Fitting a nanobody to a streptococcal antirestriction protein

A surface that mixes glycines, hydrophobic side chains and charged groups poses a chemical problem: a binder must cover the nonpolar parts without leaving backbone groups or charges buried and unpaired. The site on this antirestriction protein from Streptococcus was such a surface, formed by helices and adjoining loops. All structures here were modelled, and every gain, loss or tie was a computational estimate rather than a measurement.

Target sequence: MEIIATIRDLRIGQDRTVVFPVTKAKVRRLFGLAEDEELHCEIVDSNLKLIKSQDDIGLISTFAELVGAVDEDLVIAVHEVTGYTIRDFVGYGFDFDECSLLPEVTTKRDLGEYWVDAIG

Starting nanobody sequence: EVQLQASGGGLVQAGGSLRLSCAASGRTSNLYAMAWFRQAPGKEREFVTAISLKYGFPSYTDSVKGRFTISRDNAKNTVYLEMNSLKPEDTAVYYCATNDRPRPYGIESEEAYDYWGQGTQVTVSS

Folding the sequences together gives this model.
Amino acid sequence: MEIIATIRDLRIGQDRTVVFPVTKAKVRRLFGLAEDEELHCEIVDSNLKLIKSQDDIGLISTFAELVGAVDEDLVIAVHEVTGYTIRDFVGYGFDFDECSLLPEVTTKRDLGEYWVDAIG
Amino acid sequence: EVQLQASGGGLVQAGGSLRLSCAASGRTSNLYAMAWFRQAPGKEREFVTAISLKYGFPSYTDSVKGRFTISRDNAKNTVYLEMNSLKPEDTAVYYCATNDRPRPYGIESEEAYDYWGQGTQVTVSS
Repeated sequence: MEIIATIRDLRIGQDRTVVFPVTKAKVRRLFGLAEDEELHCEIVDSNLKLIKSQDDIGLISTFAELVGAVDEDLVIAVHEVTGYTIRDFVGYGFDFDECSLLPEVTTKRDLGEYWVDAIG
Repeated sequence: EVQLQASGGGLVQAGGSLRLSCAASGRTSNLYAMAWFRQAPGKEREFVTAISLKYGFPSYTDSVKGRFTISRDNAKNTVYLEMNSLKPEDTAVYYCATNDRPRPYGIESEEAYDYWGQGTQVTVSS
């Protein structure tokens, strides 16, 4: 899936909508900031409700790489069963190729059993 | 099975630094994340930091951000925790932990980790 979010610079109150992954250097250029200037920004909108206003740009960019070839429905389904935040997906280095959507997965235990069976 | 050996603890004055190591051995080819937890006397064990082994992306609890740095050396199956600007409230037994599969628990939760080291004592005197 593609990750799109609107970044607000808290000092100047300007918004920029970007496609992730992005570097902090590119974000500085978008807001006309110096190359080494500290970013004071938050996420004010995105195409994925999992992304929170306080999430770091580097974290969101790593997550965007992780899900780049993954269907949105699978990301959402795993989130609903596990409660994973984007930090959890990145922290595990979660491999979506080792799981699939199953109509009867209803609990964290059920999801674990499904992807173990599906991969092996 | 995976075995973890934590080392590098000791006694240090406030403002000082320590470097902890956590070496993994055994079946290490499928490890997903490595984390440090700590337990102070009379308190529950709490999350300190974790690193994804695939992405090298670190996570930190708020009280250690800017002072602690986690890093990995995948060739050695070892994770390091560099602790700077140590405070008396950092005094605890530090445990490293890892997992060989994702669990339906958040990465900051103890239930996310299947294998635990014996811990190493960090004591920060005022």

Residues are numbered sequentially along each chain, without an antibody numbering scheme. In the starting model, the nanobody's CDR2 lay over target residues Gly58, Leu59, Thr62, Leu66 and Val90, while CDR1 and CDR3 converged on target Tyr92. Each variant was compared with the parent, meaning the best design up to that point. All mutations were in the nanobody.

P104F, in CDR3, was predicted to be neutral. Pro104 had only grazed target Thr82 and Tyr84, whereas phenylalanine packed against Val81, Thr82, Trp115 and Ile119. However, the backbone of neighbouring nanobody Arg103 lost its hydrogen bond to target Tyr92. The new packing and the lost bond may have offset each other, and the starting design remained the parent.

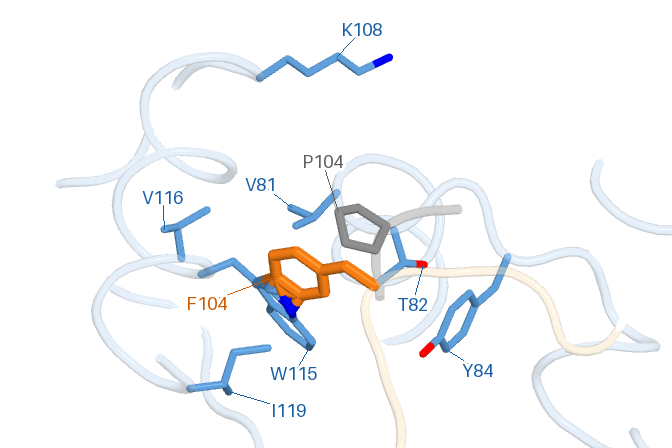
P104F near target Val81, Thr82, Trp115 and Ile119, with the old side chain in gray, the new one in orange and target residues in blue. These views use one predicted model apiece and draw its polar contacts as dashes; the description keeps to bonds found in a majority of the models.

G106L was predicted to bind far worse and was dropped. Gly106, in CDR3, had lightly touched target Asp88 and Tyr92, and the variant could not be placed reliably on the target. Glycine fits tight spaces and allows unusual backbone angles, so leucine may have crowded the interface or distorted the loop between nanobody Tyr105 and Ile107, both of which hydrogen-bonded to the target.

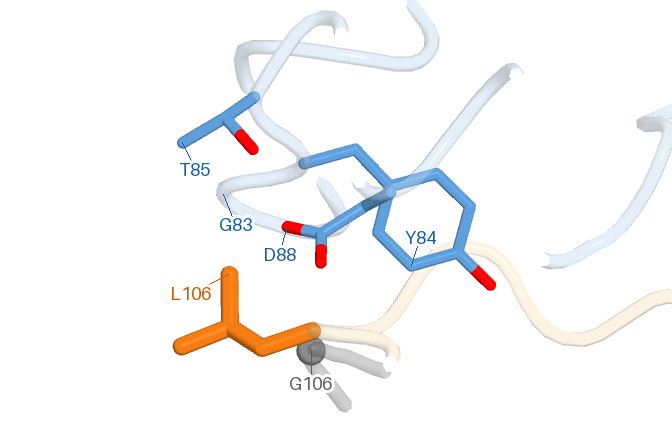
G106L overlaid on the parent's pose, near target Tyr84, Thr85 and Asp88.

For Y55R, in CDR2, the predicted effect was strongly negative. Tyr55 had rested on target Thr62, Leu66 and Gly93, and with arginine no dependable binding pose emerged. A charged group is costly to shield from water, which probably made it a poor match for this largely nonpolar patch. The parent kept its tyrosine.

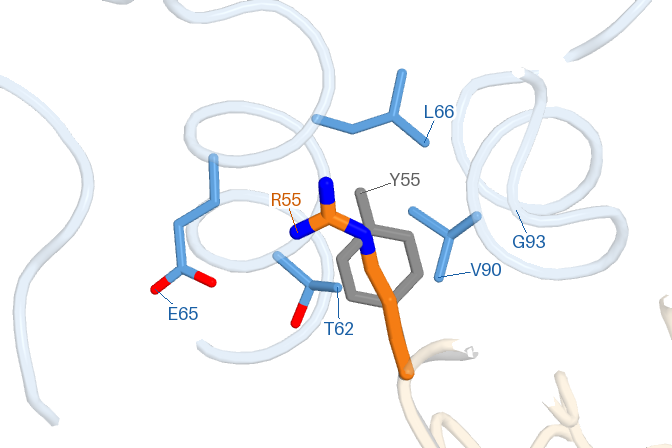
Y55R overlaid on the parent's pose, near target Thr62, Glu65, Leu66 and Gly93.

A33H scored below the parent and was also set aside. Ala33, in CDR1, had just reached target Gly91. The histidine variant's placement was uncertain, but a plausible explanation is that its ring needed more room than was available beside the target backbone.

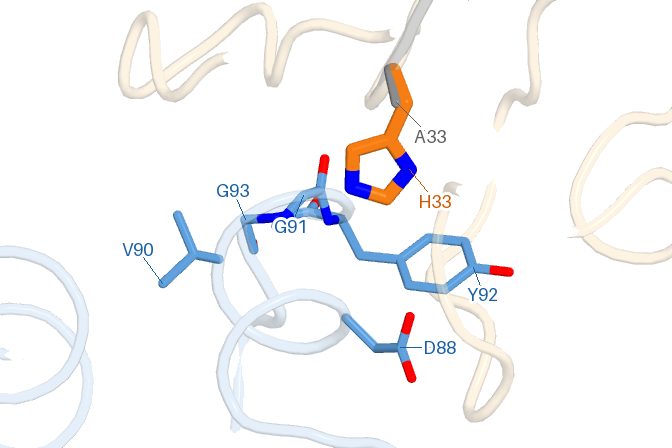
A33H overlaid on the parent's pose, near target Val90, Gly91 and Tyr92.

P104V left the predicted binding about the same. Like proline, valine only brushed target Thr82 and Tyr84, and the bond from nanobody Arg103 to target Tyr92 disappeared again. Proline may have helped orient that backbone, but losing the bond cost little even without added packing, which weakened the trade-off explanation for P104F. Pro104 stayed.

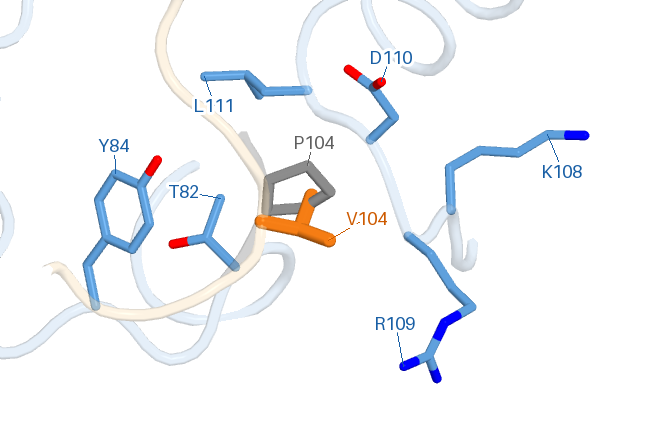
P104V beside target Thr82 and Tyr84.

Y55F/N99V was predicted to bind better and became the parent. Phe55 retained the tyrosine's contacts with target Thr62, Leu66 and Gly93 and added Val90, while nanobody Lys54 came to rest against Gly93. In CDR3, Val99 made only marginal contact with target Tyr92, as asparagine had. Removing the tyrosine hydroxyl may have suited the nonpolar patch, but valine could also have influenced the shape of CDR3, and neither mutation was tested alone.

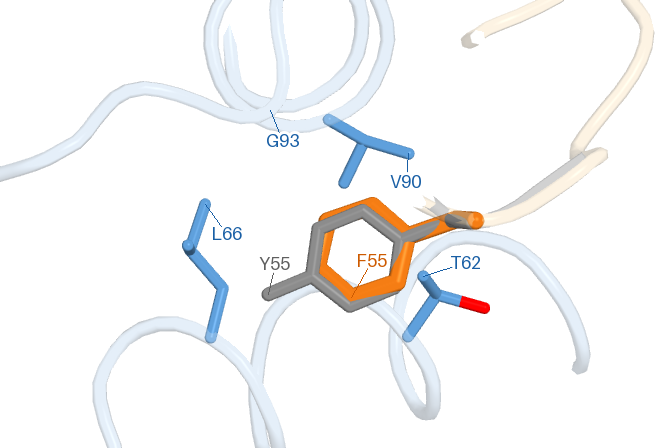
Y55F among target Thr62, Leu66, Val90 and Gly93.

F55L/F57D was expected to reduce affinity sharply and was not kept. In the parent, Phe57 covered target Gly58, Leu59 and Val90, next to the patch under Phe55. The variant removed both CDR2 rings and gave no trustworthy pose. Aspartate would bring a charge onto a hydrophobic surface, while leucine would remain nonpolar, but this comparison could not separate their effects.

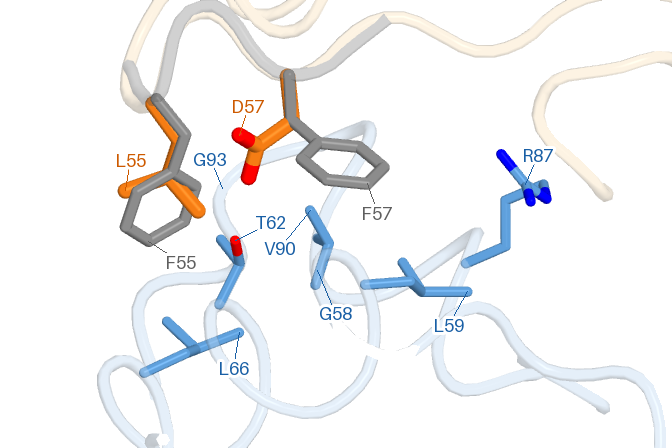
F55L/F57D overlaid on the parent's pose, near target Gly58, Leu59, Thr62, Leu66 and Val90.

F57Q/E108R scored far below the parent, which stayed unchanged. Its position on the target was poorly defined. Glutamine put a polar amide where Phe57 had covered target Leu59 and Val90. Meanwhile, CDR3 residue Glu108, which had been in slight contact with target Arg87, took on the same charge as that neighbour. Lost packing, repulsion or both could have been responsible.

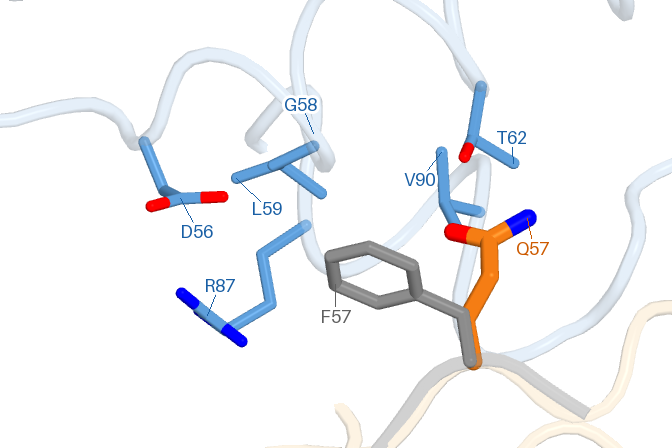
F57Q overlaid on the parent's pose, near target Gly58, Leu59, Arg87 and Val90.

S52P was predicted to be strongly deleterious. In the parent, CDR2 residue Ser52 hydrogen-bonded to the backbone of target Val90 and packed against Gly91. Proline has no hydroxyl to make such a bond and also restricts its own backbone, either of which might explain why no convincing complex was found. Serine was retained.

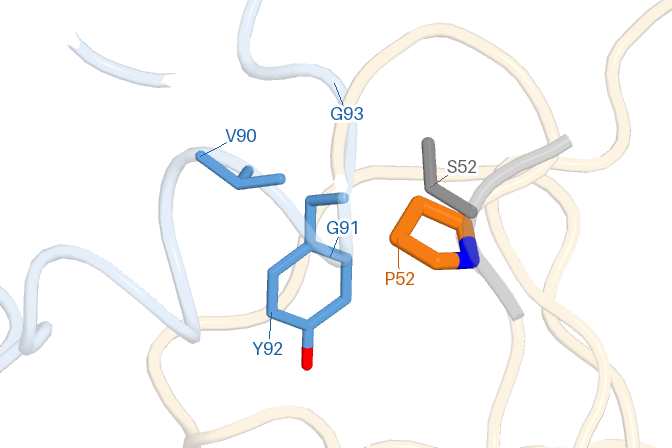
S52P overlaid on the parent's pose, near target Val90 and Gly91.

P58K/R101N was predicted to bind much worse and was discarded. Pro58, in CDR2, had only skimmed target Arg87, and Arg101, in CDR3, had no consistent target contact. With no reliable pose for the variant, these sparse contacts did not explain so large a loss. Altered loop shapes or repulsion between lysine and target Arg87 were possibilities.

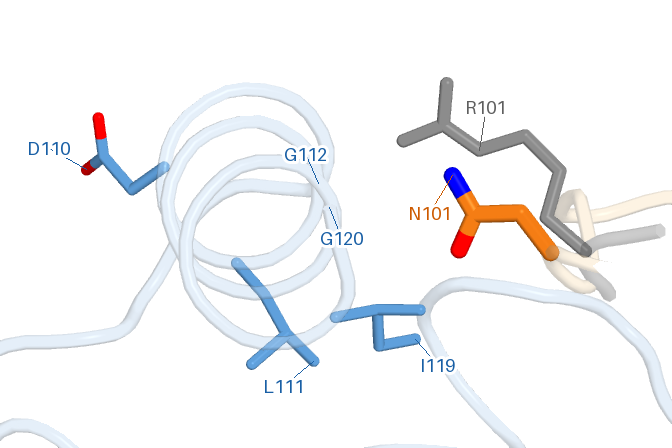
R101N shown with target Asp110, Leu111, Gly112 and Ile119.

The predicted effect of P102W was negligible. Proline and tryptophan at this CDR3 position both packed against target Tyr92 and Phe94. There was evidently room in the model for a much larger ring system, but it engaged the same partners, and the parent kept Pro102.

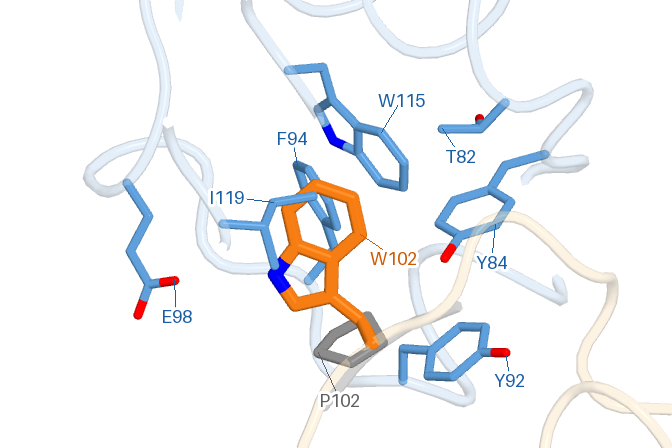
P102W beside target Tyr92 and Phe94.

A33T was expected to enhance affinity and was carried forward alongside Y55F/N99V. Where alanine had hardly touched target Gly91, threonine formed a hydrogen bond to its backbone. Because this was a single mutation, the gain could be assigned to it. Glycine leaves its backbone accessible, and a short side chain with a hydroxyl appeared able to reach it where the bulkier histidine may not have fitted.

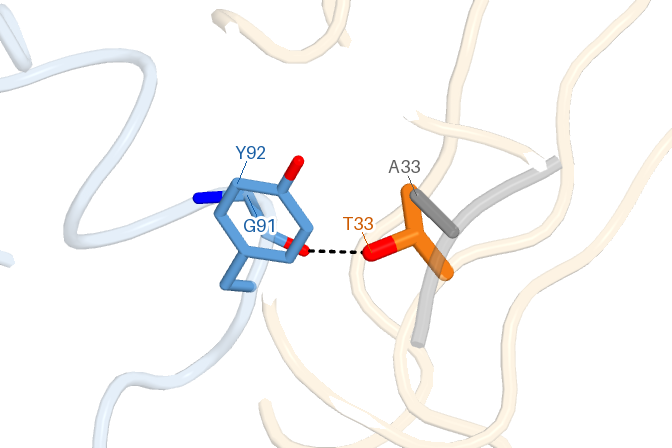
A33T beside target Gly91 and Tyr92.

F55S/I107Y had a large negative predicted effect, and the parent stood. No well-defined pose was obtained. Serine removed most of the nonpolar surface that Phe55 had presented to the target. In CDR3, Ile107 had packed on target Gly91 and Tyr92 while its backbone bonded to Asp88, and a tyrosine ring might have disturbed that fit. The loss could not be assigned to either mutation alone.

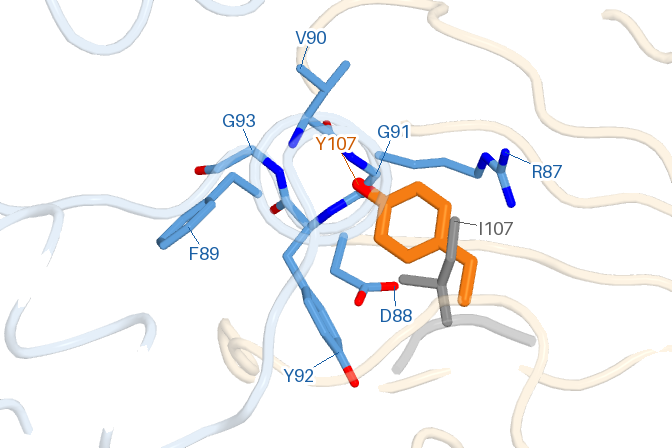
I107Y overlaid on the parent's pose, near target Asp88, Gly91 and Tyr92.

F55L scored above the parent and replaced it. Leucine kept the packing on target Val90 and Gly93 but gave up the ring's contacts with Thr62 and Leu66. The contacts alone did not explain the improvement, although a smaller hydrophobic side chain may have let CDR2 settle more comfortably. The result also pointed to aspartate as the likelier problem in F55L/F57D, with the caveat that the earlier variant lacked Thr33.

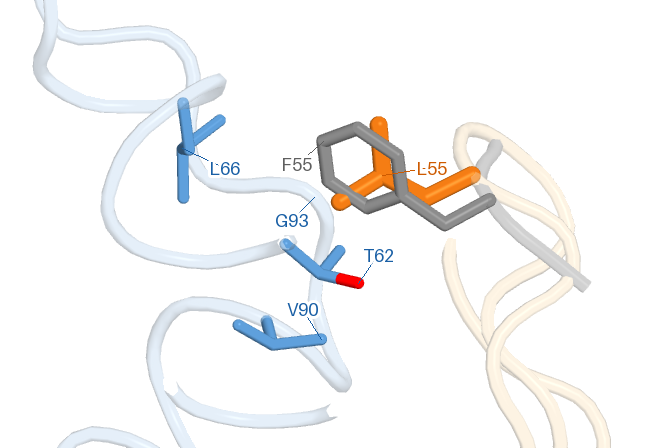
F55L among target Thr62, Leu66, Val90 and Gly93.

S52P, tried on this updated parent, was again predicted to bind far worse and was dropped. Ser52 had still been bonding to the backbone of target Val90 and resting on Gly91, and the proline variant again lacked a credible pose. The changes at nanobody positions 33 and 55 apparently could not compensate for disrupting this part of CDR2.

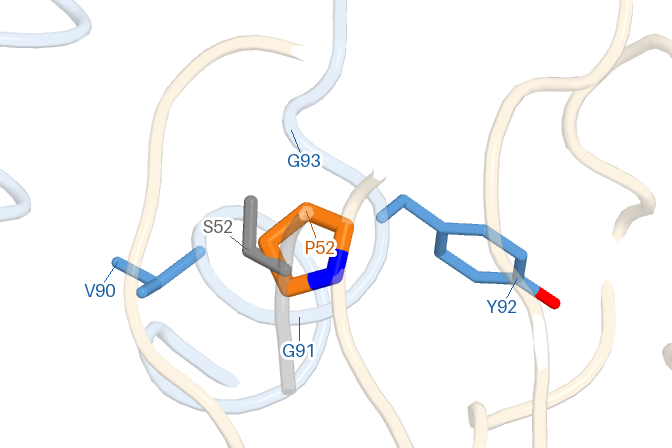
S52P overlaid on the parent's pose, near target Val90, Gly91, Tyr92 and Gly93.

The best design overall carried A33T/Y55L/N99V. It was predicted to bind far better than the starting nanobody, and its interface was modelled with confidence.

Final nanobody sequence: EVQLQASGGGLVQAGGSLRLSCAASGRTSNLYTMAWFRQAPGKEREFVTAISLKLGFPSYTDSVKGRFTISRDNAKNTVYLEMNSLKPEDTAVYYCATVDRPRPYGIESEEAYDYWGQGTQVTVSS

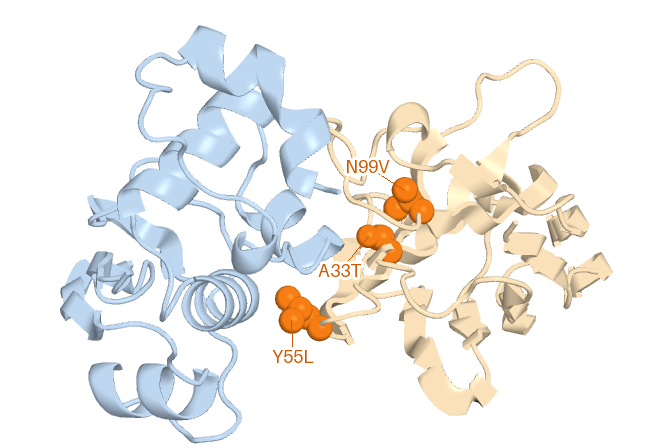
The whole final complex, with the target in pale blue, the nanobody in pale orange and side chains that differ from the start as orange spheres.

Taken together, the predictions favored a close fit around the target stretch from Arg87 to Phe94. Small hydroxyl-bearing residues, nanobody Thr33 and Ser52, suited the backbone of target Gly91 and Val90, respectively. Nanobody Tyr32, Pro102 and Ile107 packed around target Tyr92, while the CDR3 backbone at Arg103, Tyr105 and Ile107 supplied hydrogen bonds to target Tyr84, Tyr92 and Asp88. In the final model, nanobody Glu108 formed a salt bridge with target Arg87, suggesting a place for an acidic side chain, although framework Lys65 left a like charge nearby.

The predictions also favored hydrophobic side chains in CDR2: leucine at 55 over target Val90 and Gly93, and phenylalanine at 57 over Gly58, Leu59, Thr62 and Val90. Larger rings at nanobody positions 102 and 104 brought no predicted benefit. The changes to avoid were proline at 52, histidine at 33, arginine at 55 and leucine in place of Gly106. Polar replacements at 55 or 57, tyrosine at 107, arginine at 108 and the P58K/R101N pair also looked unfavorable, though that evidence came from double mutations.